Client: The target is a YjgF-like protein from Agaricales, possibly a single domain of it: MSTTPTQRHKTSNPYEDKFGYSRAVRKGPFIFVSGTTSIDTSSSSSSSGGTGKVLHPKSAYEQTLVIFSEIVLAIEALGGTKADVVRLRMFVKEEKDGEGVSRALKEFFGSVAPAATMVFGLGFVNPDMKVEIEADAVVL

The starting nanobody is: QVQLVESGGGLVRTGGSLRLSCAASGSISSILLAKWYRQAPGLQREWIATITSLGRTNYASSVEGRFTGSRENEETVYLYLNNLEPEDTAVYYCEVTLKGGTRDYWGQGTQVTVSS

Folding the sequences together gives this model.
């Protein structure tokens, strides 16, 4: 039996090259999406330290909606779909942000109903970041 | 009530261009994710493009380089169809994920016919 090649998806996010990781990785039916934030890297700016702009800095709900859209794009780049998402791990800066993240989860993924974990009390590289999410998908 | 309307289809000659539009309206209308599909007679529906809330795009290999997706605003996205060939003849559909919604929404489709 031949081995299944590993597929890697990279984006313009500068941390991918800087720290040597991929936006998402597929091996066989399994897709793993790296921790994603609401950063817009299409317009890198020196005022944001060259890493891009955090969208919706005052709203964990809005940040989460952006994050979920970007996760789906990464999964599709590797041949998956939104419905293939089986696991979300949601890393949230403060407990007060949890309601917004939970609301976004129900709205965006409620029909998919993935396994989910939420963890609070985290610091992020940019103080405007309220949420970072990683995702796993299985394509059968 | 939520409405999703595709438009911009029509009859065009080989090598021609069209611009398809997908517009959401009603009680919720802000598009987080838009996906374009097409279905030719007797064939399965084929994914062709995705546009995110940031305007980032992915394309199927069958249309990459010829089709371009973009956002007009929060409620409307476009798909530009260039260098059309007869095999592009299909009904084109838009599926969207809306802010505040709990499901994805589909339009009724817009017909594209490419004549030789």
């Amino acid at each position: 039996m031949s081995t299944t090649p590993t597929q890697r998806h990279k984006t313009s996010n500068p941390y991918e090259d800087k720290f040597g990781y991929s936006r998402a990785v597929r091996k066989g039916p399994f897709i793993f999406v790296s921790g994603t934030t609401s950063i817009d890297t299409s317009s890198s700016s020196s005022s944001s330290g060259g890493t891009g702009k955090v969208l919706h800095p005052k709203s964990a709900y809005e940040q989460t909606l952006v994050i979920f859209s970007e996760i789906v794009l990464a999964i599709e780049a590797l041949g998956g779909t939104k419905a293939d998402v089986v696991r979300l791990r949601m890393f949230v800066k403060e407990e007060k942000d949890g309601e917004g993240v939970s609301r976004a989860l129900k709205e965006f993924f409620g029909s998919v109903a993935p396994a989910a974990t939420m963890v609070f009390g985290l610091g992020f590289v940019n103080p405007d970041m309220k949420v970072e999410i990683e995702a796993d998908a299985v394509v059968l | 009530q939520v409405q999703l309307v595709e438009s911009g289809g029509g009859l065009v000659r080989t090598g021609g261009s069209l611009r398809l539009s997908c517009a959401a309206s009603g009680s919720i209308s802000s598009i987080l994710l838009a996906k374009w599909y097409r279905q030719a007679p007797g064939l399965q529906r084929e994914w062709i493009a995705t546009i995110t809330s940031l305007g980032r795009t992915n394309y199927a290999s069958s249309v990459e380089g010829r089709f371009t997706g973009s956002r007009e605003n929060e409620e409307t996205v476009y798909l530009y169809l260039n260098n059309l060939e007869p095999e592009d003849t299909a009904v084109y559909y838009c599926e969207v994920t809306l802010k505040g919604g709990t499901r994805d929404y589909w339009g009724q489709g817009t017909q594209v016919t490419v004549s030789s």

How does it sit?

Consultant: Mostly against helices. Numbering each chain sequentially, the binder's CDR1 covers the target's Leu65, Val72 and Phe108, CDR2 lies along Ser69, Glu70, Leu73 and Glu76, and CDR3 reaches Tyr61, Glu62, Lys82 and Glu107. Every structure and outcome here is computed, with no experiment to confirm it. Each round alters the best design so far, the template.

Client: The binder's Asp104, in CDR3, forms a salt bridge with the target's Lys82. Does Asp104Thr leave binding intact?

Consultant: No, it is predicted to impair binding severely, and no reliable pose emerges. Neutral threonine cannot supply the charge pairing, which probably helps anchor the loop.

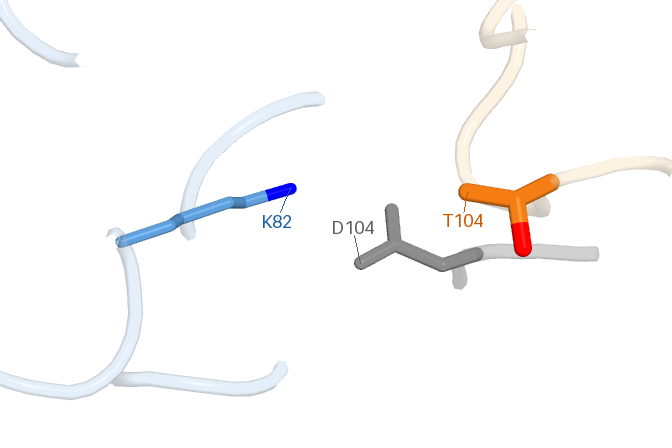
Asp104Thr beside the target's Lys82, with the old side chain gray, the new one orange and target residues blue. Dashes in these pictures mark polar contacts in a single prediction; the text goes by what most predictions agree on, which may be fewer bonds.

Client: Gly101 in CDR3 only grazes the target's Glu107. Is Gly101Arg an upgrade or a downgrade?

Consultant: A large predicted upgrade, and the new template. Arginine merely brushes Lys106 and Glu107, but elsewhere the binder's Thr102 meets Lys106, Asp104 hydrogen-bonds to Ser111, and Asn58 to Glu76. The benefit may be indirect, through a better-seated loop.

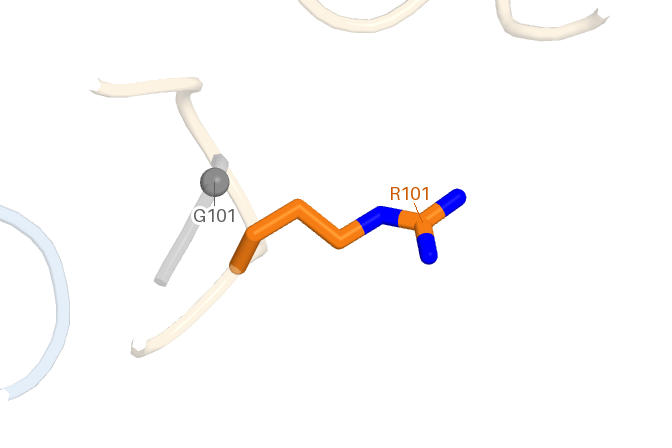
Gly101Arg, with no target residue near enough to draw.

Client: Next door, Gly100 hydrogen-bonds through its backbone to the target's Glu107. What would you expect from Gly100Glu?

Consultant: Probably much weaker binding, with no dependable pose. This spot may need glycine's smallness or flexibility, and a negative charge near Glu107 could add repulsion.

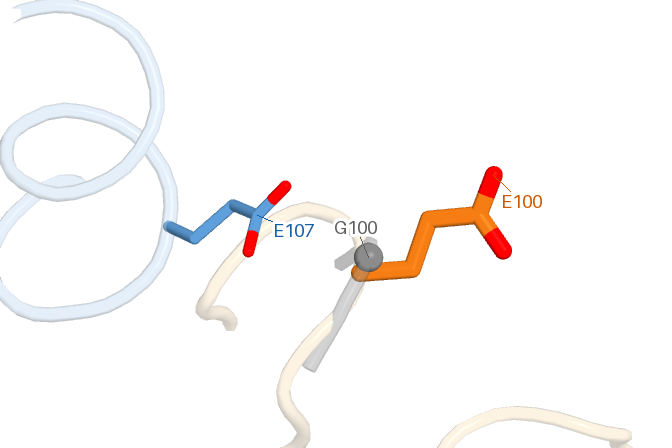
Gly100Glu overlaid on the template's pose, near the target's Glu107.

Client: Leu54 in CDR2 rests against the target's Leu55. If we make Leu54Ile, do we lose affinity?

Consultant: No, predicted affinity rises, and we keep the change. Isoleucine touches both Leu55 and Val66, so its branching may suit that greasy patch better.

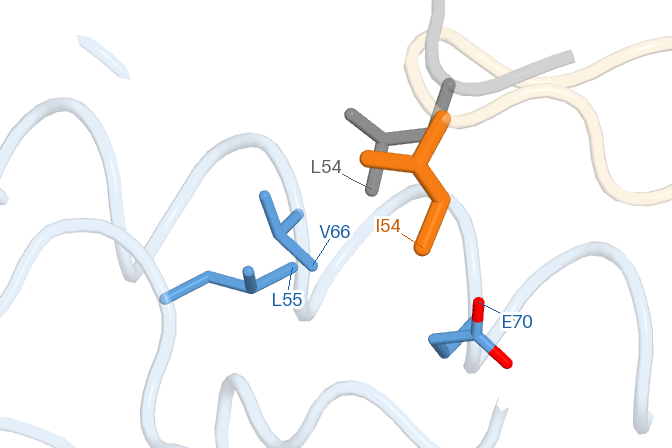
Leu54Ile with the target's Leu55, Val66 and Glu70.

Client: In CDR2, Thr50 hydrogen-bonds to the target's Glu76 and Arg56 pairs with Glu70, while Asp104 holds Lys82 and Ser111. Do Thr50Glu, Arg56Pro and Asp104Lys together leave binding intact?

Consultant: No, the prediction is far worse, without a credible pose. Like charges would meet at Glu76 and Lys82, and proline cannot pair with Glu70. Any of these could be responsible.

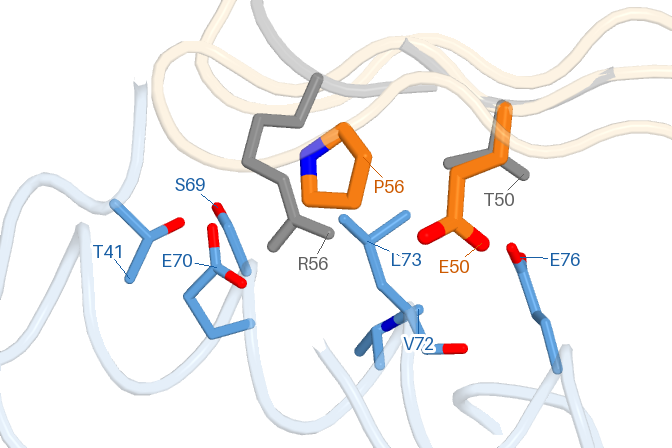
Thr50Glu and Arg56Pro overlaid on the template's pose, near the target's Glu70, Leu73 and Glu76.

Client: In CDR3, Lys99 touches the target's Tyr61 and pairs with Glu62; Gly100 holds Glu107, and Asp104 holds Lys82 and Ser111. Is Lys99Tyr with Gly100Arg and Asp104Glu an upgrade or a downgrade?

Consultant: A steep predicted downgrade, again with no trustworthy pose. Three larger side chains may overcrowd the loop, though their effects cannot be separated.

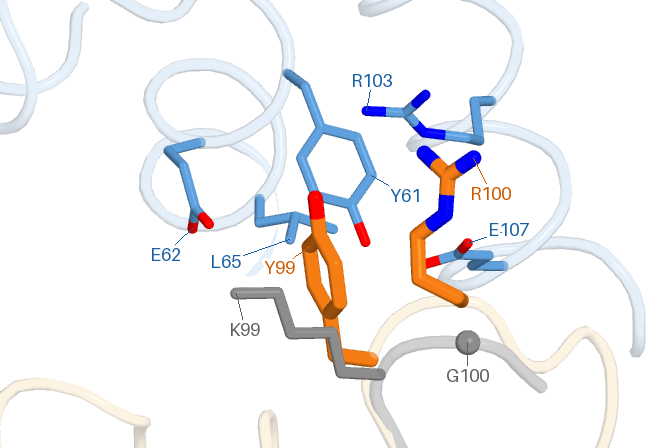
Lys99Tyr and Gly100Arg overlaid on the template's pose, near the target's Tyr61, Glu62 and Glu107.

Client: Ser30 in CDR1 has no lasting contact. In CDR2, Ser53 skims the target's Ser69, and Ile54 touches Leu55 and Val66. What should Ser30Arg, Ser53Ile and Ile54Ser do?

Consultant: Probably strengthen binding, so this becomes the template. Arg30 pairs with the target's Glu62, which Lys99 releases, and Ile53 settles against Leu65. The binder's Thr102 gains a backbone hydrogen bond to Ser111. Together these seem to outweigh the lost packing, including that at position 54.

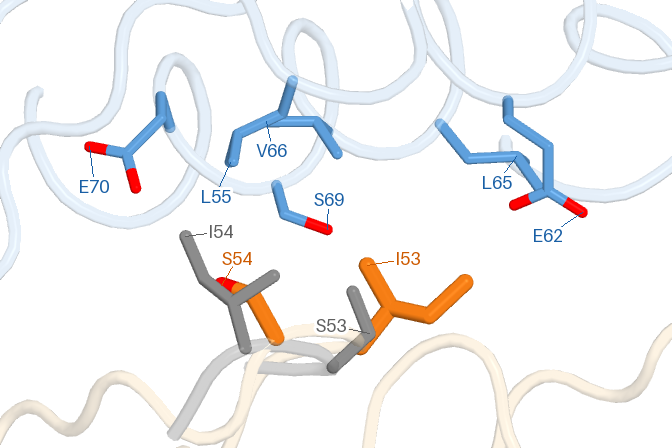
Ser53Ile and Ile54Ser near the target's Leu55, Leu65, Val66 and Ser69.

Client: With Ile53 against the target's Leu65, do we lose affinity by reverting it alone, Ile53Ser?

Consultant: Yes, predicted affinity falls sharply. Serine finds no stable partner and the pose shifts, suggesting that this template depends on hydrophobic bulk there.

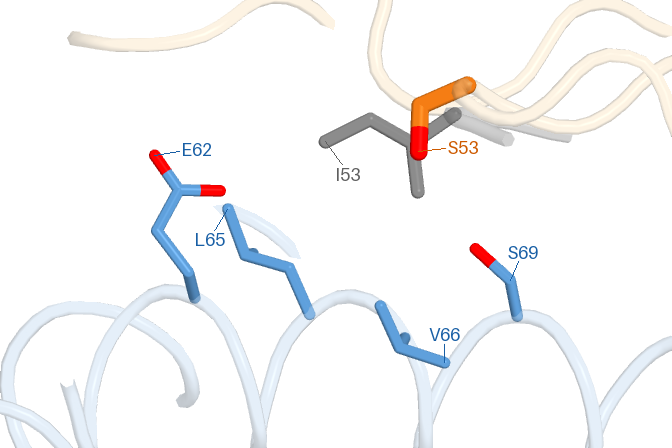
Ile53Ser with the target's Glu62, Leu65, Val66 and Ser69.

Client: Lys35 in CDR1 now only brushes the target's Glu76, Thr81 and Lys82. Thr50 bonds to Glu76, and Thr52 in CDR2 touches Ser69 and Leu73. Do Lys35Tyr, Thr50Ile and Thr52Ser leave binding intact?

Consultant: No, modelled binding suffers badly. Tyr35 hydrogen-bonds to Glu76 and the Lys82 backbone, and Ile50 spreads over Val72, Leu73 and Glu76. But positions 50 and 58 lose their hydrogen bonds to Glu76, and Ser52 keeps only Leu73. The new contacts apparently cannot compensate.

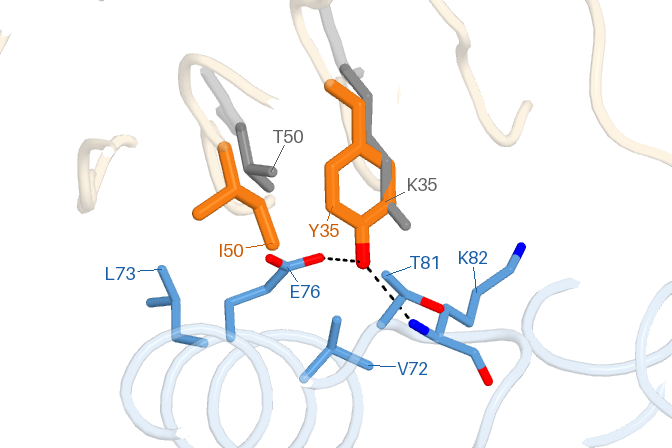
Lys35Tyr and Thr50Ile near the target's Val72, Leu73, Glu76 and Lys82.

Client: Asn58 in CDR2 hydrogen-bonds to the target's Glu76 and Leu73 backbone, Lys99 touches Tyr61, and Gly100 holds Glu107. Is Asn58Pro with Lys99His and Gly100Asn an upgrade or a downgrade?

Consultant: A major downgrade in the predictions. His99 bonds to Tyr61 and Glu107, and Asn100 keeps the backbone bond. Pro58 still touches Leu73 but cannot donate hydrogen bonds. That loss may contribute, as may replacing the glycine.

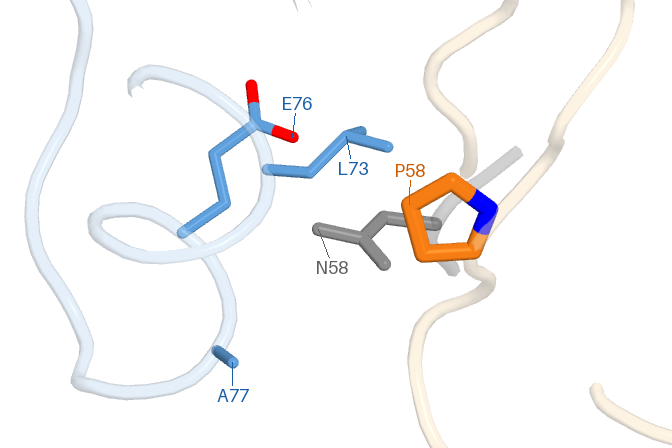
Asn58Pro with the target's Leu73, Glu76 and Ala77.

Client: Leu32 in CDR1 leans on the target's Leu65. What would you expect from Leu32Ile?

Consultant: Probably nothing, so the template stays. Isoleucine keeps Leu65 and adds Phe108. The binder's Lys99 regains Glu62, while Thr102 loses its bond to Ser111. It looks like an even trade.

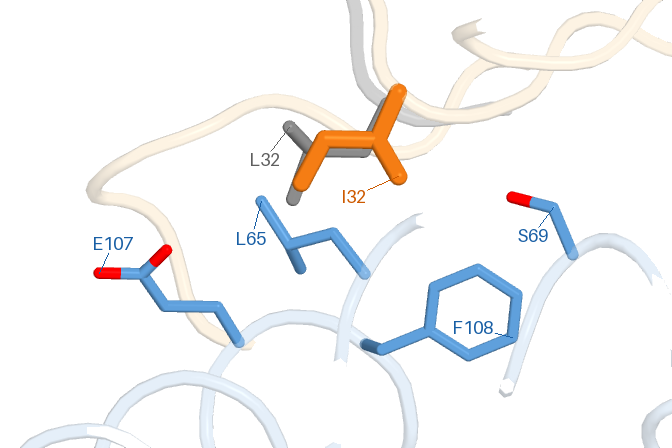
Leu32Ile with the target's Leu65, Ser69, Glu107 and Phe108.

Client: Thr52 touches the target's Ser69 and Leu73, Thr102 in CDR3 meets Lys106 and Ser111, and Asp104 holds Lys82 and Ser111. Do we lose affinity with Thr52Asn, Thr102Pro and Asp104Ser?

Consultant: Yes, computed affinity falls. Asn52 adds a hydrogen bond to Glu70 and Pro102 preserves threonine's contacts, but Ser104 hardly reaches either partner. Losing the salt bridge is a plausible cause, although a pose survives without it here.

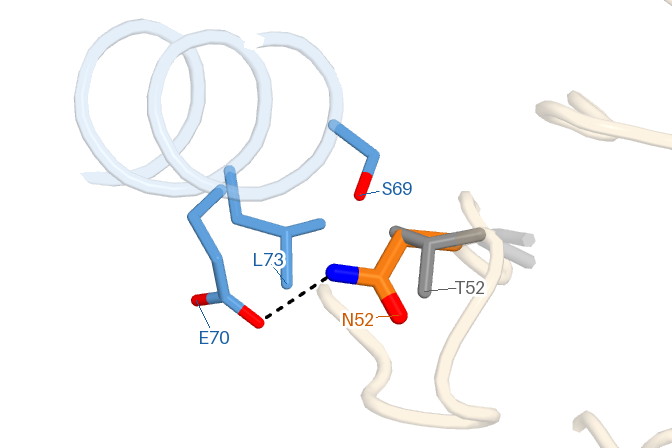
Thr52Asn with the target's Ser69, Glu70 and Leu73.

Client: Asn58 bonds to the target's Leu73 and Glu76, Lys99 touches Tyr61, and Asp104 holds Lys82 and Ser111. Do Asn58Tyr, Lys99Asp and Asp104Glu leave binding intact?

Consultant: No, predicted binding is far poorer, with no convincing pose. Tyrosine may be too bulky, Asp99 brings negative charge near Glu62, and Glu104 may be too long. None is singled out.

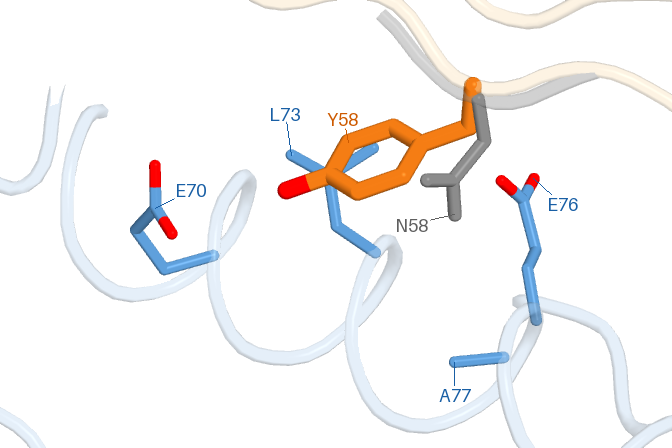
Asn58Tyr overlaid on the template's pose, near the target's Glu70, Leu73, Glu76 and Ala77.

Client: Thr50 touches and hydrogen-bonds to the target's Glu76. Is Thr50Tyr alone an upgrade or a downgrade?

Consultant: A large predicted downgrade. The ring covers Val72, Leu73 and Glu76, but threonine's hydrogen bond disappears, as do both of Asn58's and the contact between framework Trp47 and Glu76. A small, neutral hydroxyl side chain seems to fit best, consistent with the glutamate and isoleucine variants.

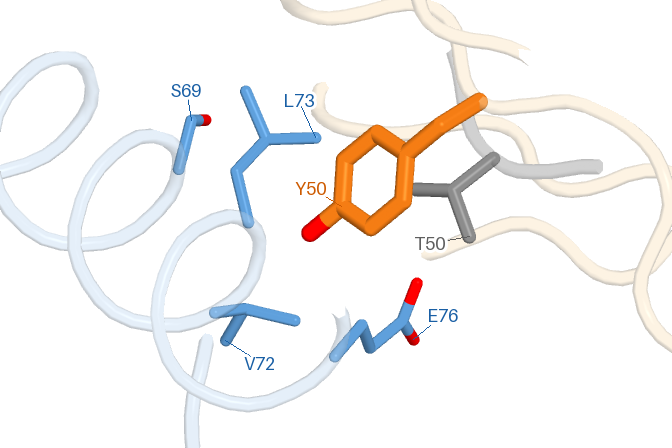
Thr50Tyr with the target's Ser69, Val72, Leu73 and Glu76.

Client: Thr57 in CDR2 only skims the target's Leu73. What should Thr57Asp do?

Consultant: Probably weaken binding. Aspartate skims Leu73 just as lightly, so the contacts offer no explanation.

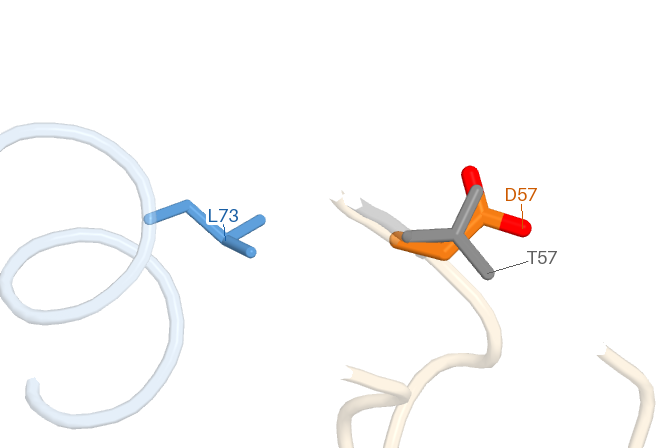
Thr57Asp beside the target's Leu73.

Client: Which design comes out best overall?

Consultant: The one carrying Ser30Arg, Ser53Ile, Gly101Arg and serine in place of the original Leu54. It is predicted to bind far better than the start, with a confidently modelled interface.

Its sequence is: QVQLVESGGGLVRTGGSLRLSCAASGSISRILLAKWYRQAPGLQREWIATITISGRTNYASSVEGRFTGSRENEETVYLYLNNLEPEDTAVYYCEVTLKGRTRDYWGQGTQVTVSS

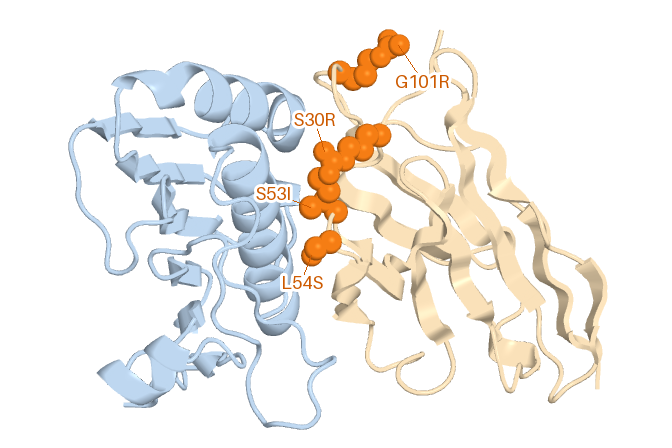
The whole final complex, with the target pale blue, the binder pale orange and side chains differing from the start as orange spheres.

Client: What does this target want from a binder?

Consultant: The predictions favor hydrophobic side chains over its Leu65 and Phe108: Ile53, Leu33, and leucine or isoleucine at 32. They favor complementary charges, with the binder's Arg30 facing Glu62, Arg56 facing Glu70 and Asp104 facing Lys82. Around the target's Leu73 and Glu76, they prefer the compact hydrogen bonders Thr50 and Asn58. In CDR3, they favor glycine at 100 and arginine at 101, while position 54 can give up its packing when Arg30 and Ile53 are present.

Avoid bulk at 50, serine at 53, acidic residues at 57 or 100, and replacing Asp104. Added contacts do not help these predictions when they displace the hydrogen bonds around the target's Glu76.